Q: The target is a bacterial HEPN domain protein: MADIKLVKEWFQYASNDLIIAQHAINDVYPKLLEIACYHCQQSAEKSLKGYLFFKDIEPPKKHDLRLLNSLCLELDKAFEVIRPYCADLTGYGVLTRYPNELDVDEAITKSVLDKAKQVYDFCLMKVSIVEIEMAEKENE

The starting nanobody, numbered sequentially along its chain, is: QVQLQESGGGLVQAGGSLRLSCAASGSDVSNRIMGWYRQAPGKQREFVAISYLDYIEYAGSVKGRFTISRDNAKNTVYLQMNSLEPEDTAVYYCNVIADAKMYWGQGTQVTVSA

Predicted structure:
Amino acid sequence: MADIKLVKEWFQYASNDLIIAQHAINDVYPKLLEIACYHCQQSAEKSLKGYLFFKDIEPPKKHDLRLLNSLCLELDKAFEVIRPYCADLTGYGVLTRYPNELDVDEAITKSVLDKAKQVYDFCLMKVSIVEIEMAEKENE
Amino acid sequence: QVQLQESGGGLVQAGGSLRLSCAASGSDVSNRIMGWYRQAPGKQREFVAISYLDYIEYAGSVKGRFTISRDNAKNTVYLQMNSLEPEDTAVYYCNVIADAKMYWGQGTQVTVSA
């Protein structure tokens, strides 16, 4: 039995990264698009690690989303569906120290955020459909 | 923000078929997790089927009898229910998960008579 409290904390931290990324796109001037992309990658990383913890597997201390997704795939082949998103996101896991190194624009950044949200939603769905339903009943 | 409207429920004899539809509005759900859940009287809501990109999953109790499908041009998900049994009687809910939130329809009643 996984520690559900710890798993929920991982998904809360992943959700916080999505919130920050969204604000960096919508509410901050001048643009902080590289930072938004970094937080998108961090959300996906925490989501994948949250799933691994749910399966009682200590995730490696790595930022490589391809590696993390491959570990999830060994447990559940359904994780193939998000493999392209993990590949697209993994490069944003390092904040650059040089201007224009990533060279993202607003459209690219919004696409990156959407991919991160999809990874988050997929991982949470796999962890517990019951947990999702209980959260919905609490809001009723 | 996503609004969901189910249709296609009704009364059917055991062994019969029904097709449920769920039309989404307010946002394109082509790349979102969509699913069907059901709640029988006095029971908790339970999973029926999920569709997400190429991924499809069914509850064991309906596998082989129910088929989830999508028409992305109509922003709609379907549930084809064949070989219906009285225990399939429930309110069927459409669901979409988008942007870390769950959206639910109002539900459609399916009643399977013996």

A: All effects on binding here are estimated from modeled structures, with no experimental test.

Q: The first candidate carries M102Y in the nanobody's CDR3, where methionine has no steady target contact. Is the predicted effect on affinity positive, negative or null?

A: Positive, most likely. Y102 hydrogen-bonds to target S128, so its hydroxyl probably makes use of an idle position. This candidate becomes the parent.

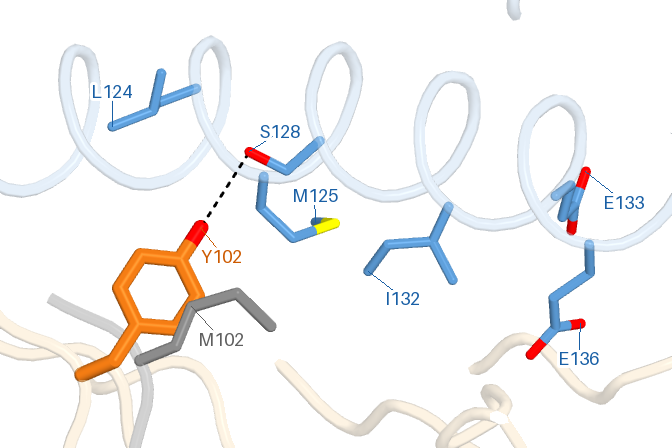
M102Y near target M125, S128 and I132, with the old side chain gray, the new one orange and target residues blue. Throughout, dashed lines are the polar contacts of just the one model drawn; only those that persist from model to model count as bonds in the text.

Q: R32 in CDR1 forms a salt bridge with target D114. Is R32H predicted to bind worse than the parent?

A: Yes, worse. H32 only grazes target Q118. Shorter and mostly uncharged, histidine loses the bridge, and small contact gains elsewhere apparently cannot compensate.

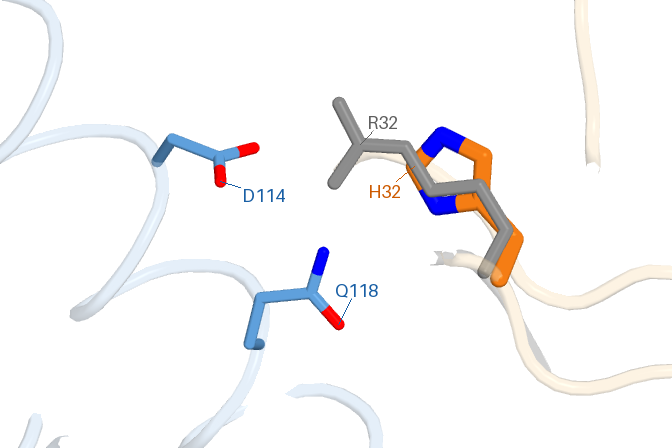
R32H beside target D114 and Q118.

Q: Y55 in CDR2 rests on target A78, V81 and F122 and hydrogen-bonds to K126. Does Y55E diminish predicted binding?

A: Yes, greatly. No reliable binding arrangement emerges, plausibly because a charge is costly to bury against that nonpolar patch.

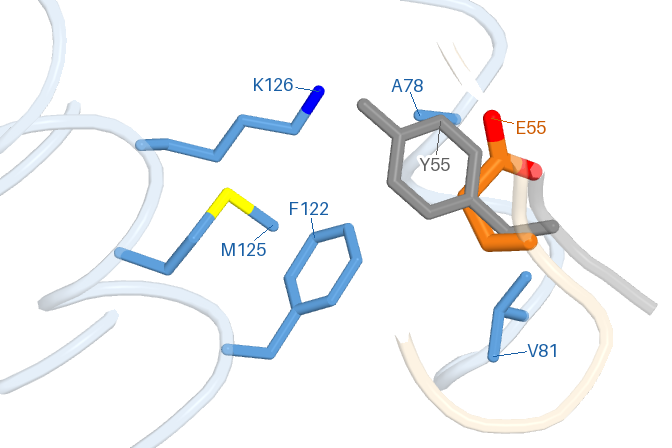
Y55E beside target A78, V81, F122 and K126.

Q: L53V and Y55V come together in CDR2. L53 lies against target V81 and Y85, next to Y55's patch. Should this candidate keep, gain or lose binding?

A: It is likely to lose a great deal, and its placement is uncertain. Valine is nonpolar but may be too short, though neither mutation can be blamed individually.

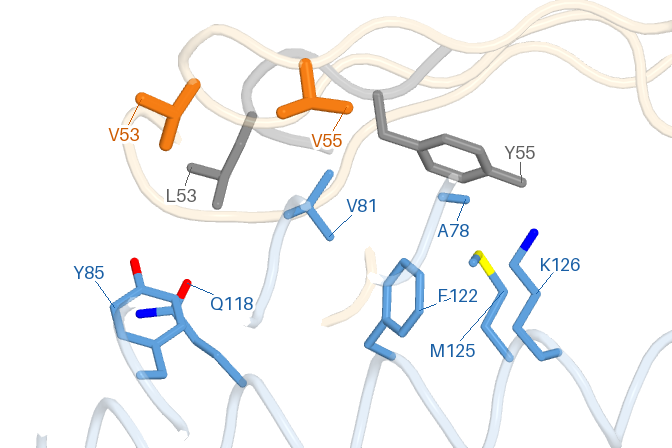
L53V and Y55V near target A78, V81, Y85 and F122.

Q: E57 in CDR2 makes a salt bridge with target K126. How does E57H rate for predicted affinity?

A: Strongly negative, most likely. The model cannot settle on a complex, suggesting that the charge pair helps anchor CDR2.

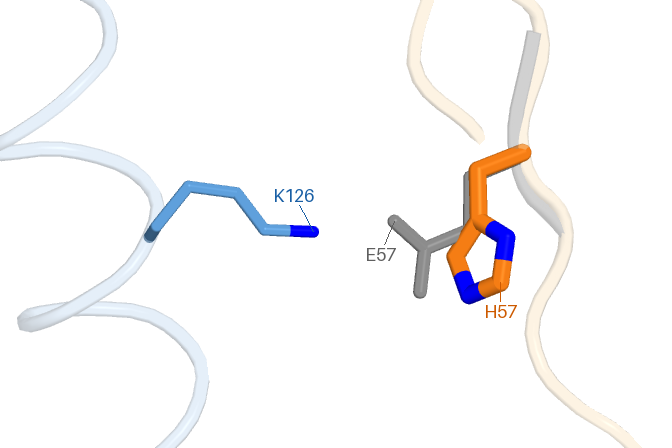
E57H near target K126, with the variant overlaid on the parent's pose.

Q: Y52 in CDR2 contacts target V81 and F122 and hydrogen-bonds to Q118. Is the modeled binder worse after Y52G?

A: Yes, far worse. G52 merely brushes target D121 and M125, and the nanobody shifts. Its Y102 gains packing, but L53 leaves target V81, and Y55 loses target A78 and K126. The ring probably seats the whole loop.

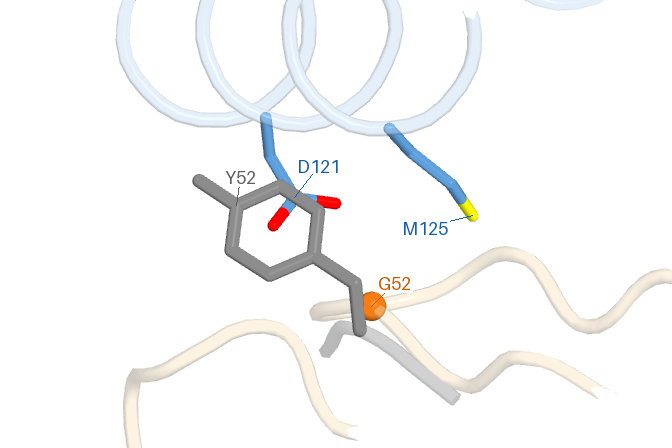
Y52G near target D121 and M125, with the parent overlaid on the new pose.

Q: D54 in CDR2 only skims target V81, while Y55 covers the nonpolar patch. Is predicted binding diminished with D54E plus Y55E?

A: Yes, severely, with no dependable pose. Y55E alone does likewise, so this says little about D54E.

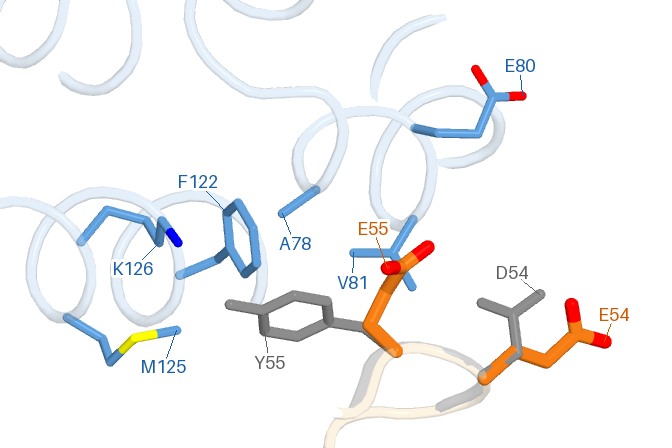
D54E and Y55E near target A78, E80, V81 and F122, overlaid on the parent's pose.

Q: Y55N puts a neutral amide in place of the ring on target A78, V81 and F122. Is binding expected to hold, rise or fall?

A: It is likely to fall sharply, again without a clear pose. Even an uncharged polar group seems ill suited to this patch.

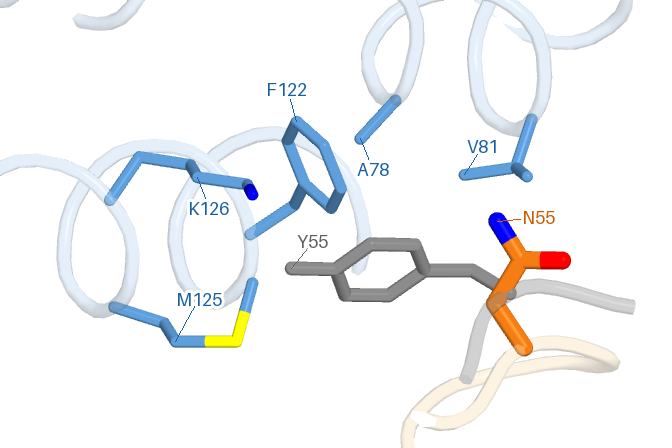
Y55N beside target A78, V81, F122 and K126.

Q: N31 in CDR1 hydrogen-bonds to target D114 and leans on Q118. Is N31H positive, negative or null in the predictions?

A: Very negative, most likely. The complex is unresolved, but the bulkier ring may not fit where the amide makes its bond.

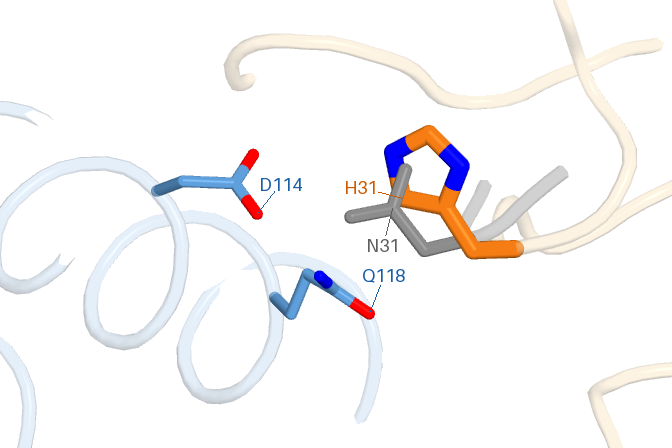
N31H beside target D114 and Q118.

Q: R32L and E57I replace the partners of target D114 and K126. Is this candidate predicted to be a worse binder?

A: Yes, much worse, with no trustworthy pose. Nonpolar side chains can form neither salt bridge, though each mutation's share is unknown.

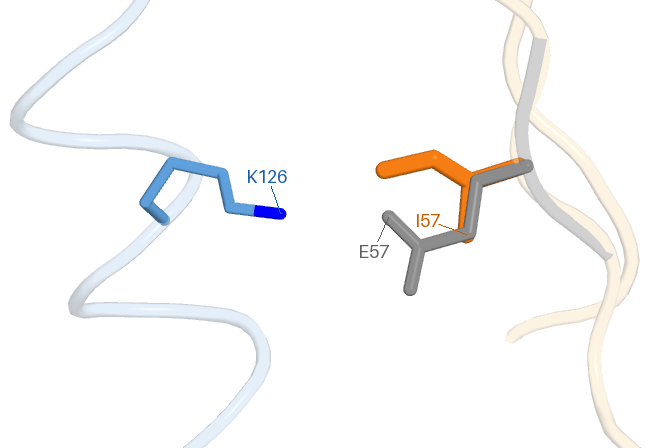
E57I, one of the two mutations, near target K126, overlaid on the parent's pose.

Q: I33 in CDR1 and I97 in CDR3 both press on target D121 and M125, and I33 also reaches F122. Do I33V and I97S together diminish modeled binding?

A: Yes, heavily, and no convincing complex forms. Shrinking both, and making one polar, probably loosens the packing around target M125.

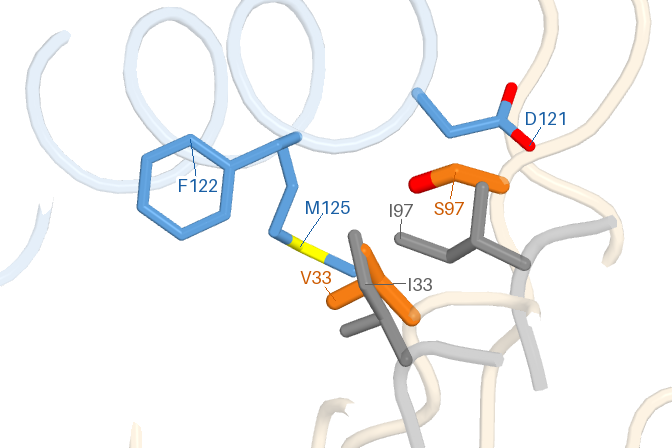
I33V and I97S beside target D121, F122 and M125.

Q: In CDR3, D99 bridges to target K117 but lies near the like-charged D114, and A100 touches target Y120. Both make backbone hydrogen bonds to target D121. With D99R and A100G, is binding likely kept, gained or lost?

A: Some is likely lost. R99 puts a positive charge beside target K117, while G100 keeps its backbone bond but leaves Y120. Repulsion is a plausible cause, though it is not isolated.

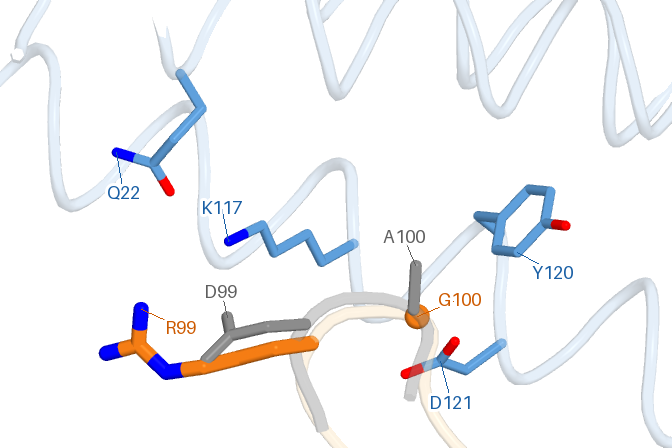
D99R and A100G near target K117, Y120 and D121.

Q: D99Y and Y102F alter the CDR3 partners of target K117 and S128. How do they rate for computed affinity?

A: Negative, most likely. Y99 lies against target K117 and keeps the backbone bond to D121, but has no salt bridge. F102 lacks the hydroxyl and makes no lasting contact. Either loss could matter.

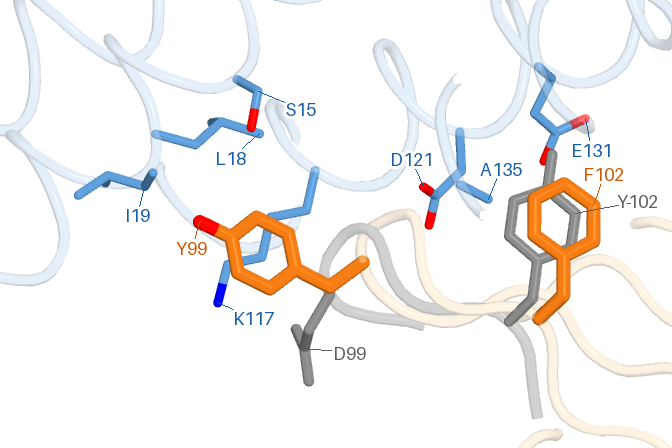
D99Y and Y102F, with target residues including K117, D121 and E131.

Q: Y55L replaces the ring that covers target A78, V81 and F122 and bonds to K126. Is the predicted binder worse than the parent?

A: No, it is expected to bind better. L55 keeps all three packing partners, although the hydrogen bond goes and the nanobody's E57 nears the like-charged target D76. Nonpolar fit seems to matter more than the hydroxyl. This is the new parent.

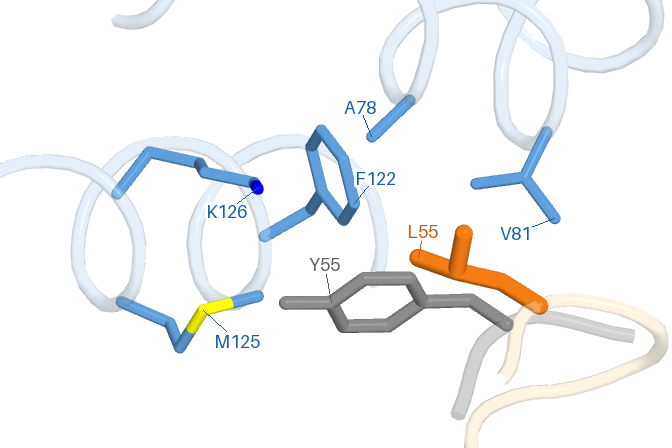
Y55L beside target A78, V81, F122 and K126.

Q: Next are Y52F and A100G. Y52 touches target V81 and F122 and bonds to Q118, while A100 touches target Y120 and bonds to D121. Is predicted binding diminished?

A: No, it is enhanced. F52 packs against all three of tyrosine's partners, and G100 retains the backbone bond to target D121. The ring apparently suffices at 52, but the contacts do not show which mutation brings the gain. Both carry forward.

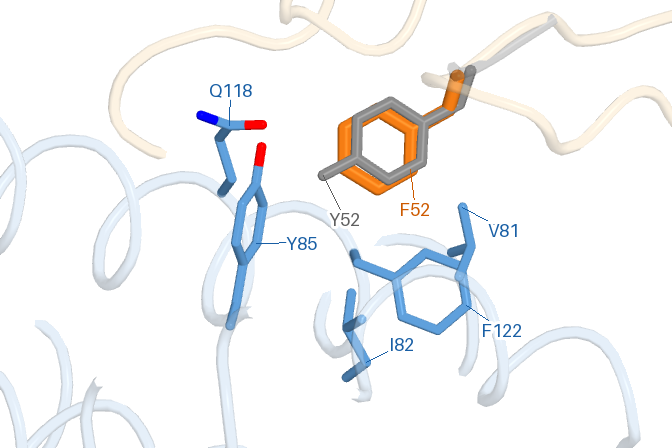
Y52F, one of the two mutations, among target V81, Y85, Q118 and F122.

Q: L55 sits on the nonpolar patch, and G100 offers only its backbone to target D121. Should L55Y with G100V keep, gain or lose binding?

A: It is likely to lose some. Y55 regains the bond to target K126 and V100 touches Y120, but the nanobody shifts and its Y102 loses a contact with target V130. The larger side chains may seat it less well, with the blame undivided.

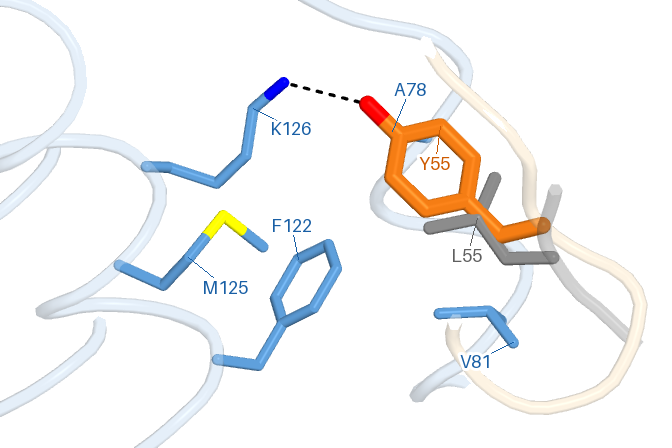
L55Y, one of the two mutations, near target A78, V81, F122 and K126.

Q: L55D swaps the leucine on target A78, V81 and F122 for aspartate. Is that positive, negative or null for predicted affinity?

A: Strongly negative, most likely, with no credible pose. As with glutamate and asparagine, a polar group probably cannot replace the nonpolar packing.

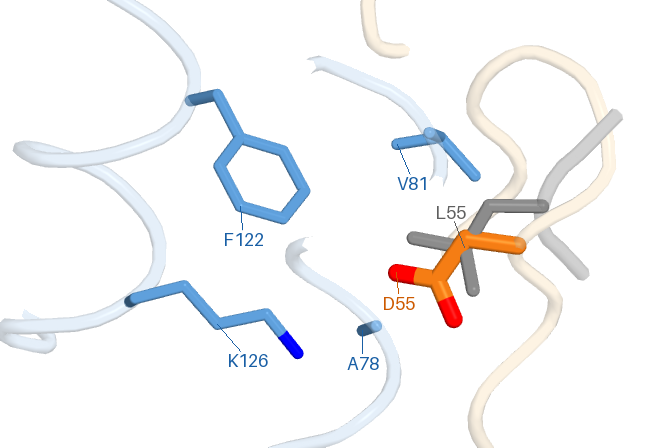
L55D beside target A78, V81, F122 and K126.

Q: Which design is best overall?

A: The one with Y52F, Y55L, A100G and M102Y. It is predicted to bind far better than the start, with a confidently modeled interface. Its sequence is: QVQLQESGGGLVQAGGSLRLSCAASGSDVSNRIMGWYRQAPGKQREFVAISFLDLIEYAGSVKGRFTISRDNAKNTVYLQMNSLEPEDTAVYYCNVIADGKYYWGQGTQVTVSA

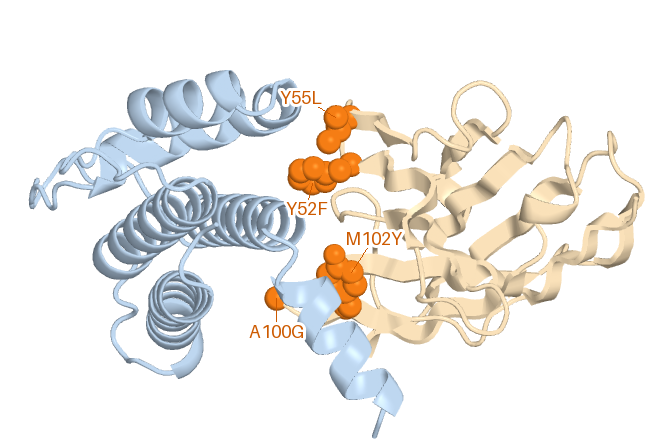
The final complex, with the target pale blue, the nanobody pale orange and side chains that differ from the start as orange spheres.

Q: What does this target want from a binder?

A: The predictions favor nonpolar cover for its helical face: an aromatic ring at nanobody position 52 and leucines at 53 and 55 around target V81, with isoleucines at 33 and 97 against target M125.

Around that core, they favor keeping nanobody N31 and R32 for target D114, E57 for target K126, and D99 for target K117. The backbone at 99 and 100 holds target D121, and glycine suffices at 100. Tyrosine suits 102, where it finally rests on target V130.

They disfavor polar or acidic side chains at 55, removing the ring at 52, histidine at 31, shrinking the core residues in pairs, and giving up the salt bridges.